Nanobody variants against a Sulfolobaceae 5'-deoxynucleotidase

The starting design was a nanobody that laid its three CDR loops against a mostly helical patch of a 5'-deoxynucleotidase from Sulfolobaceae. All structures and binding effects described here were computed, and none was measured at the bench.

Target sequence: MSLERVIIGCKNLVRTGWMQRGVPPSIGETVSQHSWEAAVLAYYLASKLKEKGVKINPERASVIALFHDVAESLLGDLPKWASERIEEKEEIELEAIKELGLDVELFIEYKEMKSLEGKIAKLCDRLSTYMQAKRYAKLGYDVSEIIKTYEKEIENLMKDEKLSLIINEINNLIKNING

Starting nanobody: EVQLVESGGGLVQPGGSLRLSCAASGRTDGINAMAWYRQAPGKGRELVAGIITELNTNYADSVKGRFTISRDNAKNTLYLQMNSLRPEDTAVYYCAAAVRLFYLDDLFDESNMDYWGQGTLVTVSS

Numbering is sequential along each chain, with no antibody scheme. Residues named here with numbers above 126 are the target's, and the rest are the binder's.

In CDR1, D29 made a backbone hydrogen bond to target K159. In CDR2, T53, L55 and N56 gathered around the target's loop residue E161 and nearby S164. I52 and CDR3's L101 rested on I167, F102 lay among nonpolar helix residues, and L104 reached K175.

Round 1 tried F102L in CDR3, and the variant was predicted to associate more readily than the start. Leucine kept the ring's contacts with target I154, E155 and I174, gave up I167 and I170, and added E151. The smaller, more flexible side chain may fit between the helices more comfortably. This became the incumbent, the best design so far.

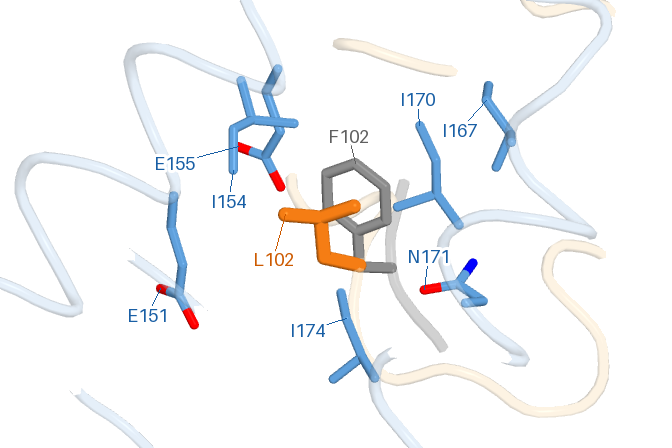
F102L beside target I154, E155 and I174, with the old side chain gray, the new one orange and target residues blue. The close-ups each come from a single predicted structure, whose polar contacts are dashed; the text counts only contacts that most of the models share.

Round 2 combined L55T and Y103G, and the binder was expected to hold the target more tightly. L55 had leaned on E161 and K162, whereas threonine hydrogen-bonded to both the side chain and backbone of E161, plausibly a better match for an acidic loop. Glycine lost the tyrosine's contacts with K134 and I174 but kept its backbone bond to N171. Elsewhere in CDR3, L101 gained M158 and L107 gained I167. Both swaps were carried forward, their separate shares unknown.

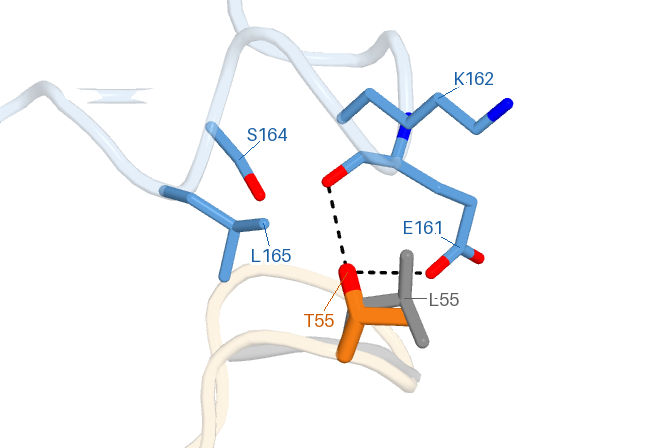
L55T beside target E161 and K162.

In round 3, N32R with L104Y made the modelled binder stick less tightly. In CDR1, N32 had only grazed E155 and K159. Arginine formed a salt bridge with E155 and a hydrogen bond to N156, but brought its positive charge close to K159, which lost its bond to D29. Y104 made a backbone bond to N171. Repulsion may have outweighed the gains.

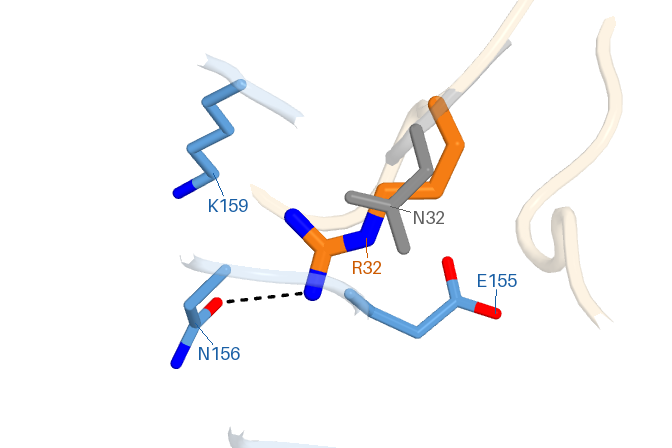
N32R beside target E155, N156 and K159.

Round 4's variant, T53N with T55V, was predicted to associate far less readily than the incumbent. T53 had hydrogen-bonded to E161 and S164, and asparagine kept only the S164 bond. Valine, shaped like threonine but lacking its hydroxyl, touched E161 without bonding to it. Stripping that glutamate of partners probably explains the loss.

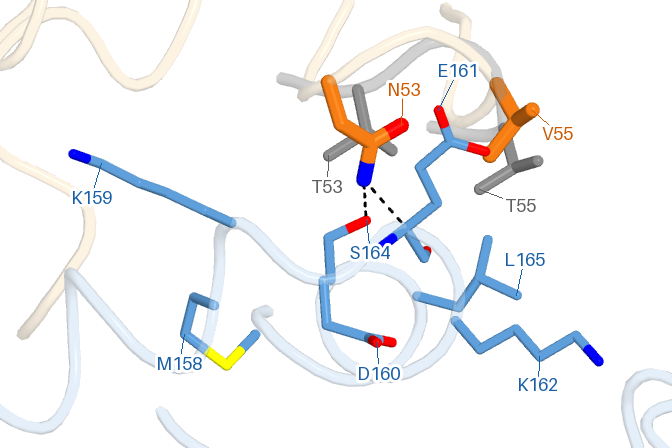
T53N and T55V around target E161 and S164.

With I52L and L101Y in round 5, computed binding was much looser. L52 rested on I167, which isoleucine now only brushed. Y101 kept the backbone bonds to E155 and N171 but lost M158, while the D29 bond and L107 contact also went. The ring may be too bulky here, though neither swap was tested alone.

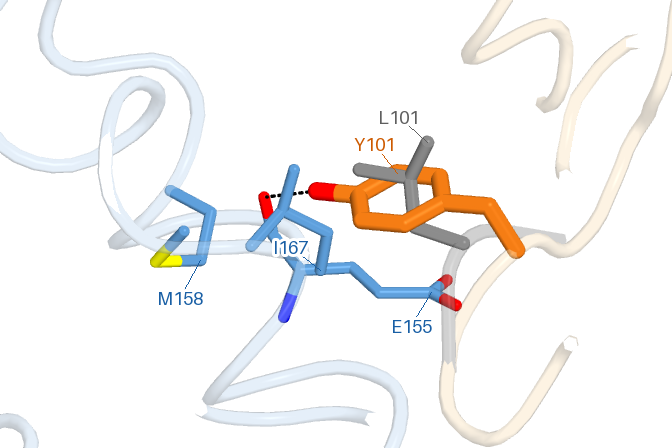
L101Y beside target E155, M158 and I167.

Round 6 tried L104Y alone, and the modelled binder stuck about as tightly as before. A faint contact with N171 became a backbone hydrogen bond, and CDR3's R100 gained salt bridges to E151 and E155, without evident benefit. The incumbent stayed, and the result points to N32R as round 3's liability.

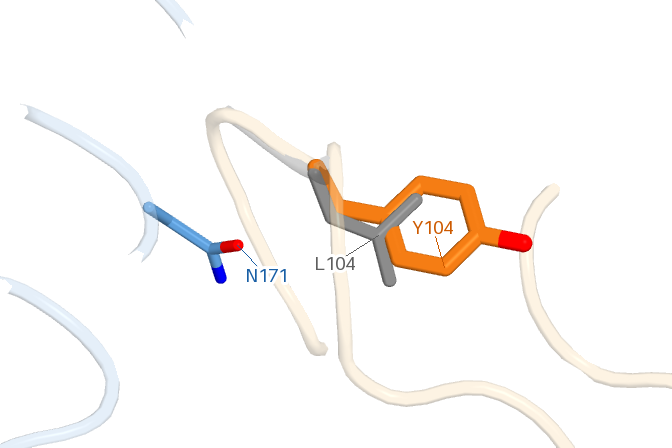
L104Y beside target N171.

Round 7 paired T53Y with T55S, a variant expected to associate far less readily. Tyrosine retained only contact with K159, and serine touched E161 without bonding. Both threonines' hydrogen bonds were gone, perhaps because the large ring displaced CDR2.

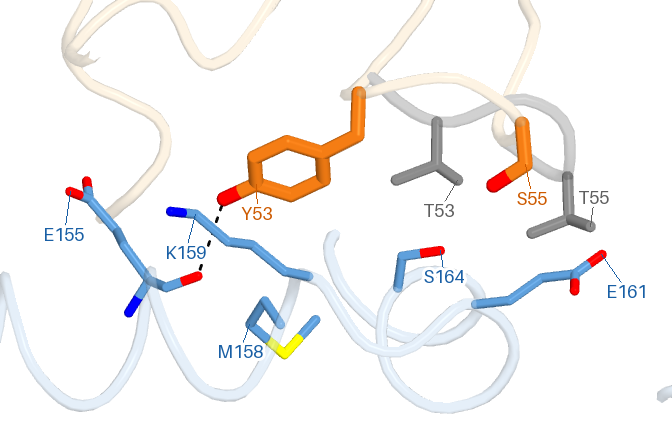
T53Y and T55S near target K159, E161 and S164, with the old binder laid onto the new pose.

Once I52V and L101V were introduced in round 8, predicted binding was looser. Both valines touched I167, but position 101 no longer lay against E155 or M158, despite keeping its backbone bonds, and L107 left I167. Valine may be too short to reach the methionine.

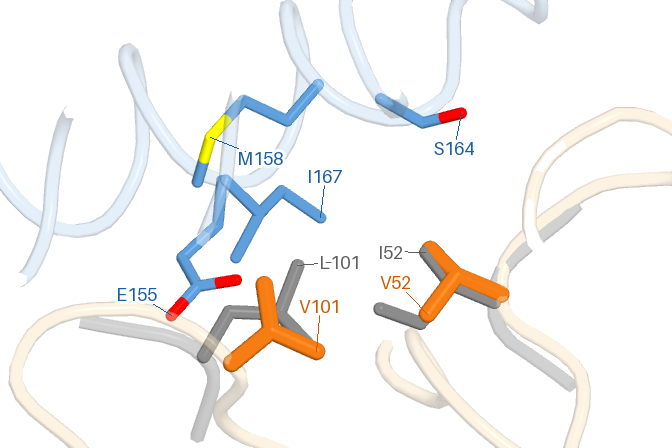
I52V and L101V near target M158 and I167.

Round 9 tried L102F, which made the modelled binder stick far less tightly. Phenylalanine kept leucine's partners and reached further, to L127, M158 and I170, while D29 lost its bond to K159 and T53 sat less snugly against S164. Accommodating the ring may have disturbed the other loops. As in round 1, the predictions preferred leucine despite its smaller footprint.

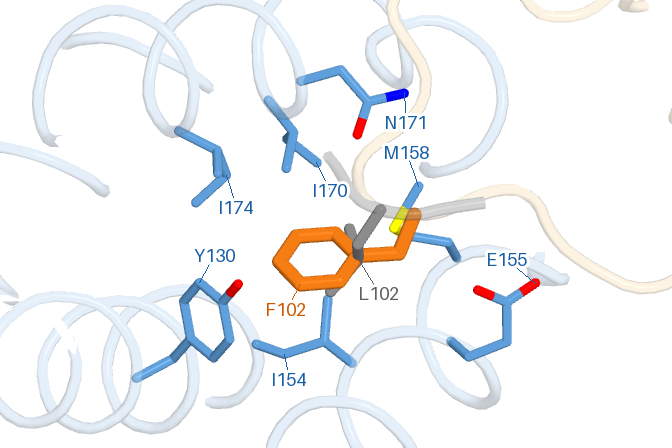
L102F among target Y130, I154, M158 and I170.

Round 10's T55N variant was predicted to associate less readily. Asparagine still touched E161 and kept a backbone bond, but lost threonine's other hydrogen bonds to it. This single swap suggests that hydroxyl placement matters more than polarity alone.

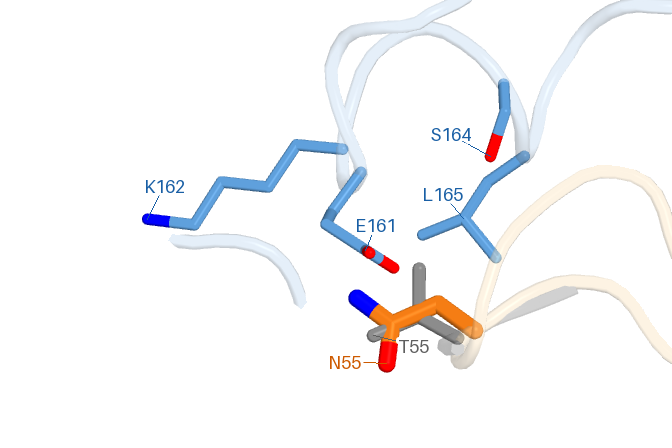
T55N beside target E161 and K162.

With G30D and N32L in round 11, the binder was expected to bind more tightly. Position 30, in CDR1, had no lasting target contact before or after. L32 settled against E155 and K159, which asparagine had only skimmed, plausibly using their hydrocarbon stems without adding a charge. L101 eased away from E155. The contacts point to leucine, but the swaps were not separated, and both entered the new incumbent.

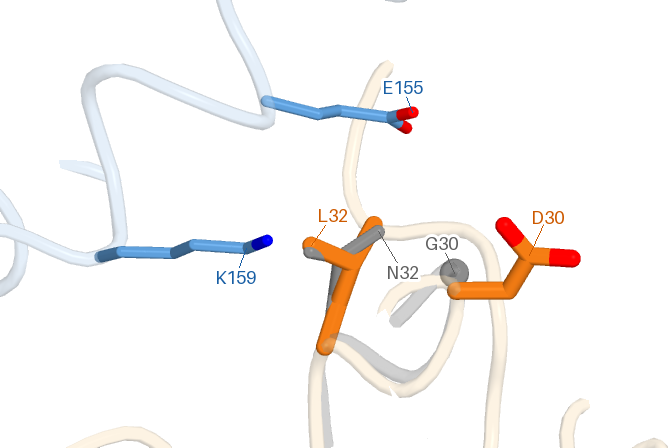
G30D and N32L with target E155 and K159.

In round 12, T53S with T55Y weakened the predicted grip. Serine still hydrogen-bonded to E161 and S164, but tyrosine lay against E161 and L165 without threonine's bonds, and L101 lost M158. This again fits a preference for threonine at 55.

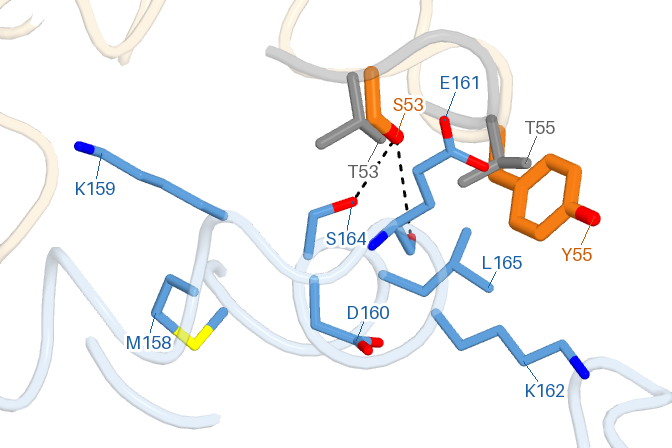
T53S and T55Y near target E161, S164 and L165.

Round 13 tried L32D with L107Q, and the variant was computed to associate far less readily. It could not be placed reliably, so its contacts are unknown. L32 had lain against E155 and K159, and L107 against I167. Aspartate might repel E155, and glutamine would be a poorer partner for isoleucine.

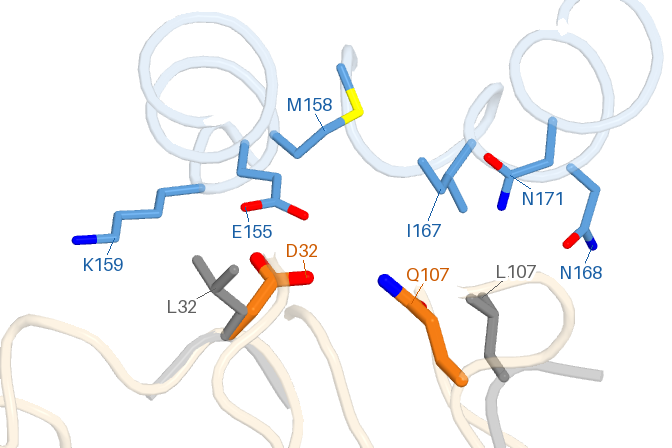
L32D and L107Q laid onto the earlier design's pose, near target E155, K159 and I167.

With T53R and L102R in round 14, predicted binding was much looser. Again no trustworthy arrangement emerged. Long, charged arginines probably suited neither T53's close bonding to E161 and S164 nor L102's largely nonpolar seat by Y130, I154 and I174.

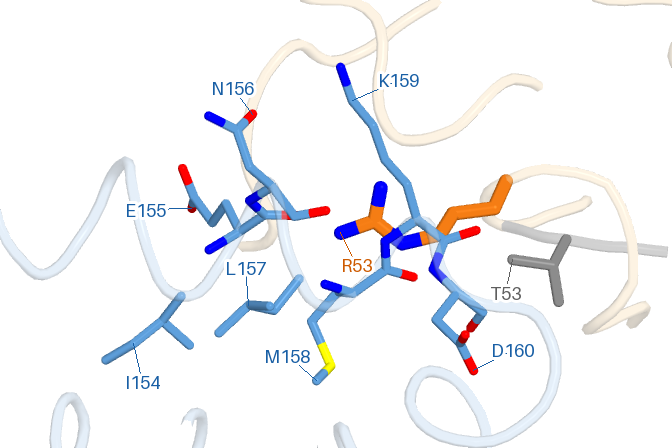
T53R laid onto the earlier design's pose, near target M158, K159 and D160.

Round 15 brought R100K and L101I, which, put simply, left the modelled binder sticking about as before. Lysine preserved the salt bridge to E151. Isoleucine kept the backbone bonds and the contacts with M158 and I167, and also leaned on E155. Conserving charge and size apparently sufficed, and the incumbent stayed.

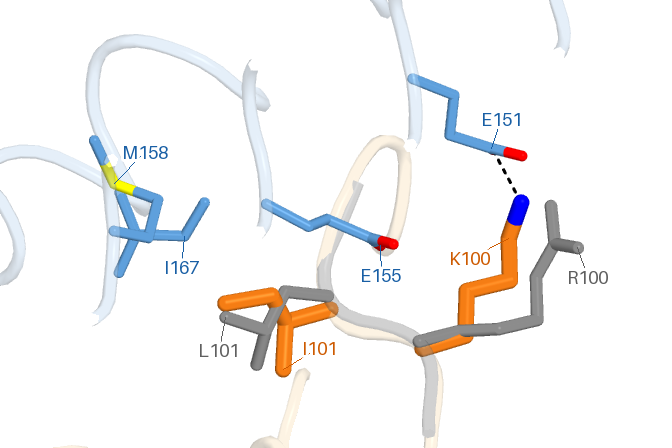
R100K and L101I near target E151, M158 and I167.

Round 16's variant, D29Y with L104D, was predicted to associate far less readily. Position 29 lost its backbone bond to K159 and merely brushed that lysine. Position 104 lost its backbone bond to N171 and scarcely reached K175. Either swap may have shifted a loop's main chain.

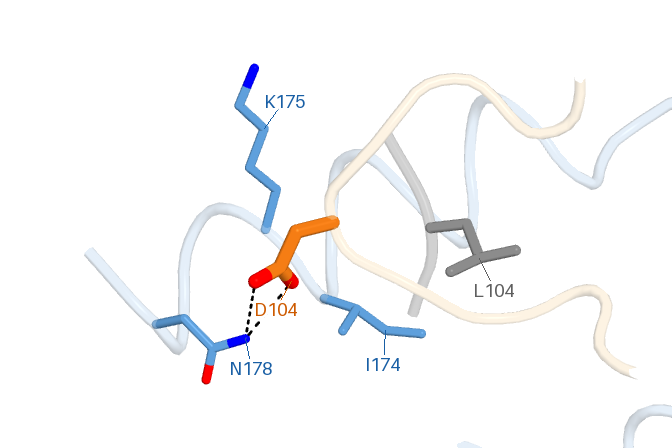
L104D near target I174, K175 and N178, with the old binder laid onto the new pose.

With N56I and L104Y in round 17, the binder was expected to bind far more loosely. Isoleucine touched S164 and L165, but its side chain could not replace asparagine's hydrogen bond to the S164 backbone. T53 also lost S164, and E54 lost its backbone bond to E161. Y104 kept the N171 bond and had been neutral in an earlier incumbent, so N56I is the likelier cause.

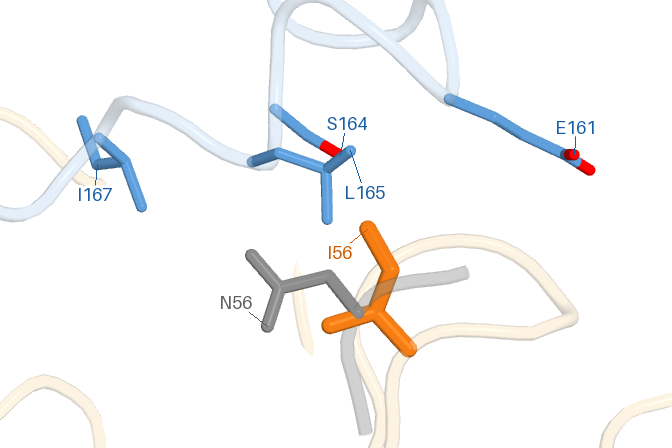
N56I beside target S164 and L165.

The best design overall was the incumbent from round 11, carrying G30D, N32L, L55T, F102L and Y103G. It was predicted to bind far better than the start, with a confidently modelled interface.

Final nanobody: EVQLVESGGGLVQPGGSLRLSCAASGRTDDILAMAWYRQAPGKGRELVAGIITETNTNYADSVKGRFTISRDNAKNTLYLQMNSLRPEDTAVYYCAAAVRLLGLDDLFDESNMDYWGQGTLVTVSS

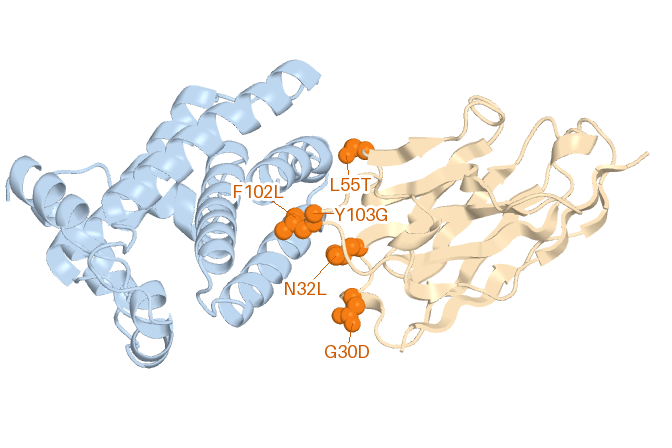
The whole final complex, with the target pale blue, the binder pale orange and side chains that differ from the start as orange spheres.

Against this target, the predictions favor small polar side chains in CDR2: threonines at 53 and 55 and asparagine at 56, hydrogen-bonding to target E161 and S164. Along the helices they favor medium aliphatic ones: leucine at 102 against Y130, I154 and I174, leucine or isoleucine at 101 across M158 and I167, and probably leucines at 32 and 107. Around these lie backbone bonds from D29 to K159 and from CDR3 to E155 and N171, a positive charge at 100 facing E151, and D105 paired with K175. The predictions disfavor phenylalanine at 102, asparagine at 55 and, on the evidence of paired swaps, charge at 32, bulky residues at 53 or 55, tyrosine or valine at 101, and changes that break the hydrogen bonds of CDR2 or the backbone bonds at 29 and 104.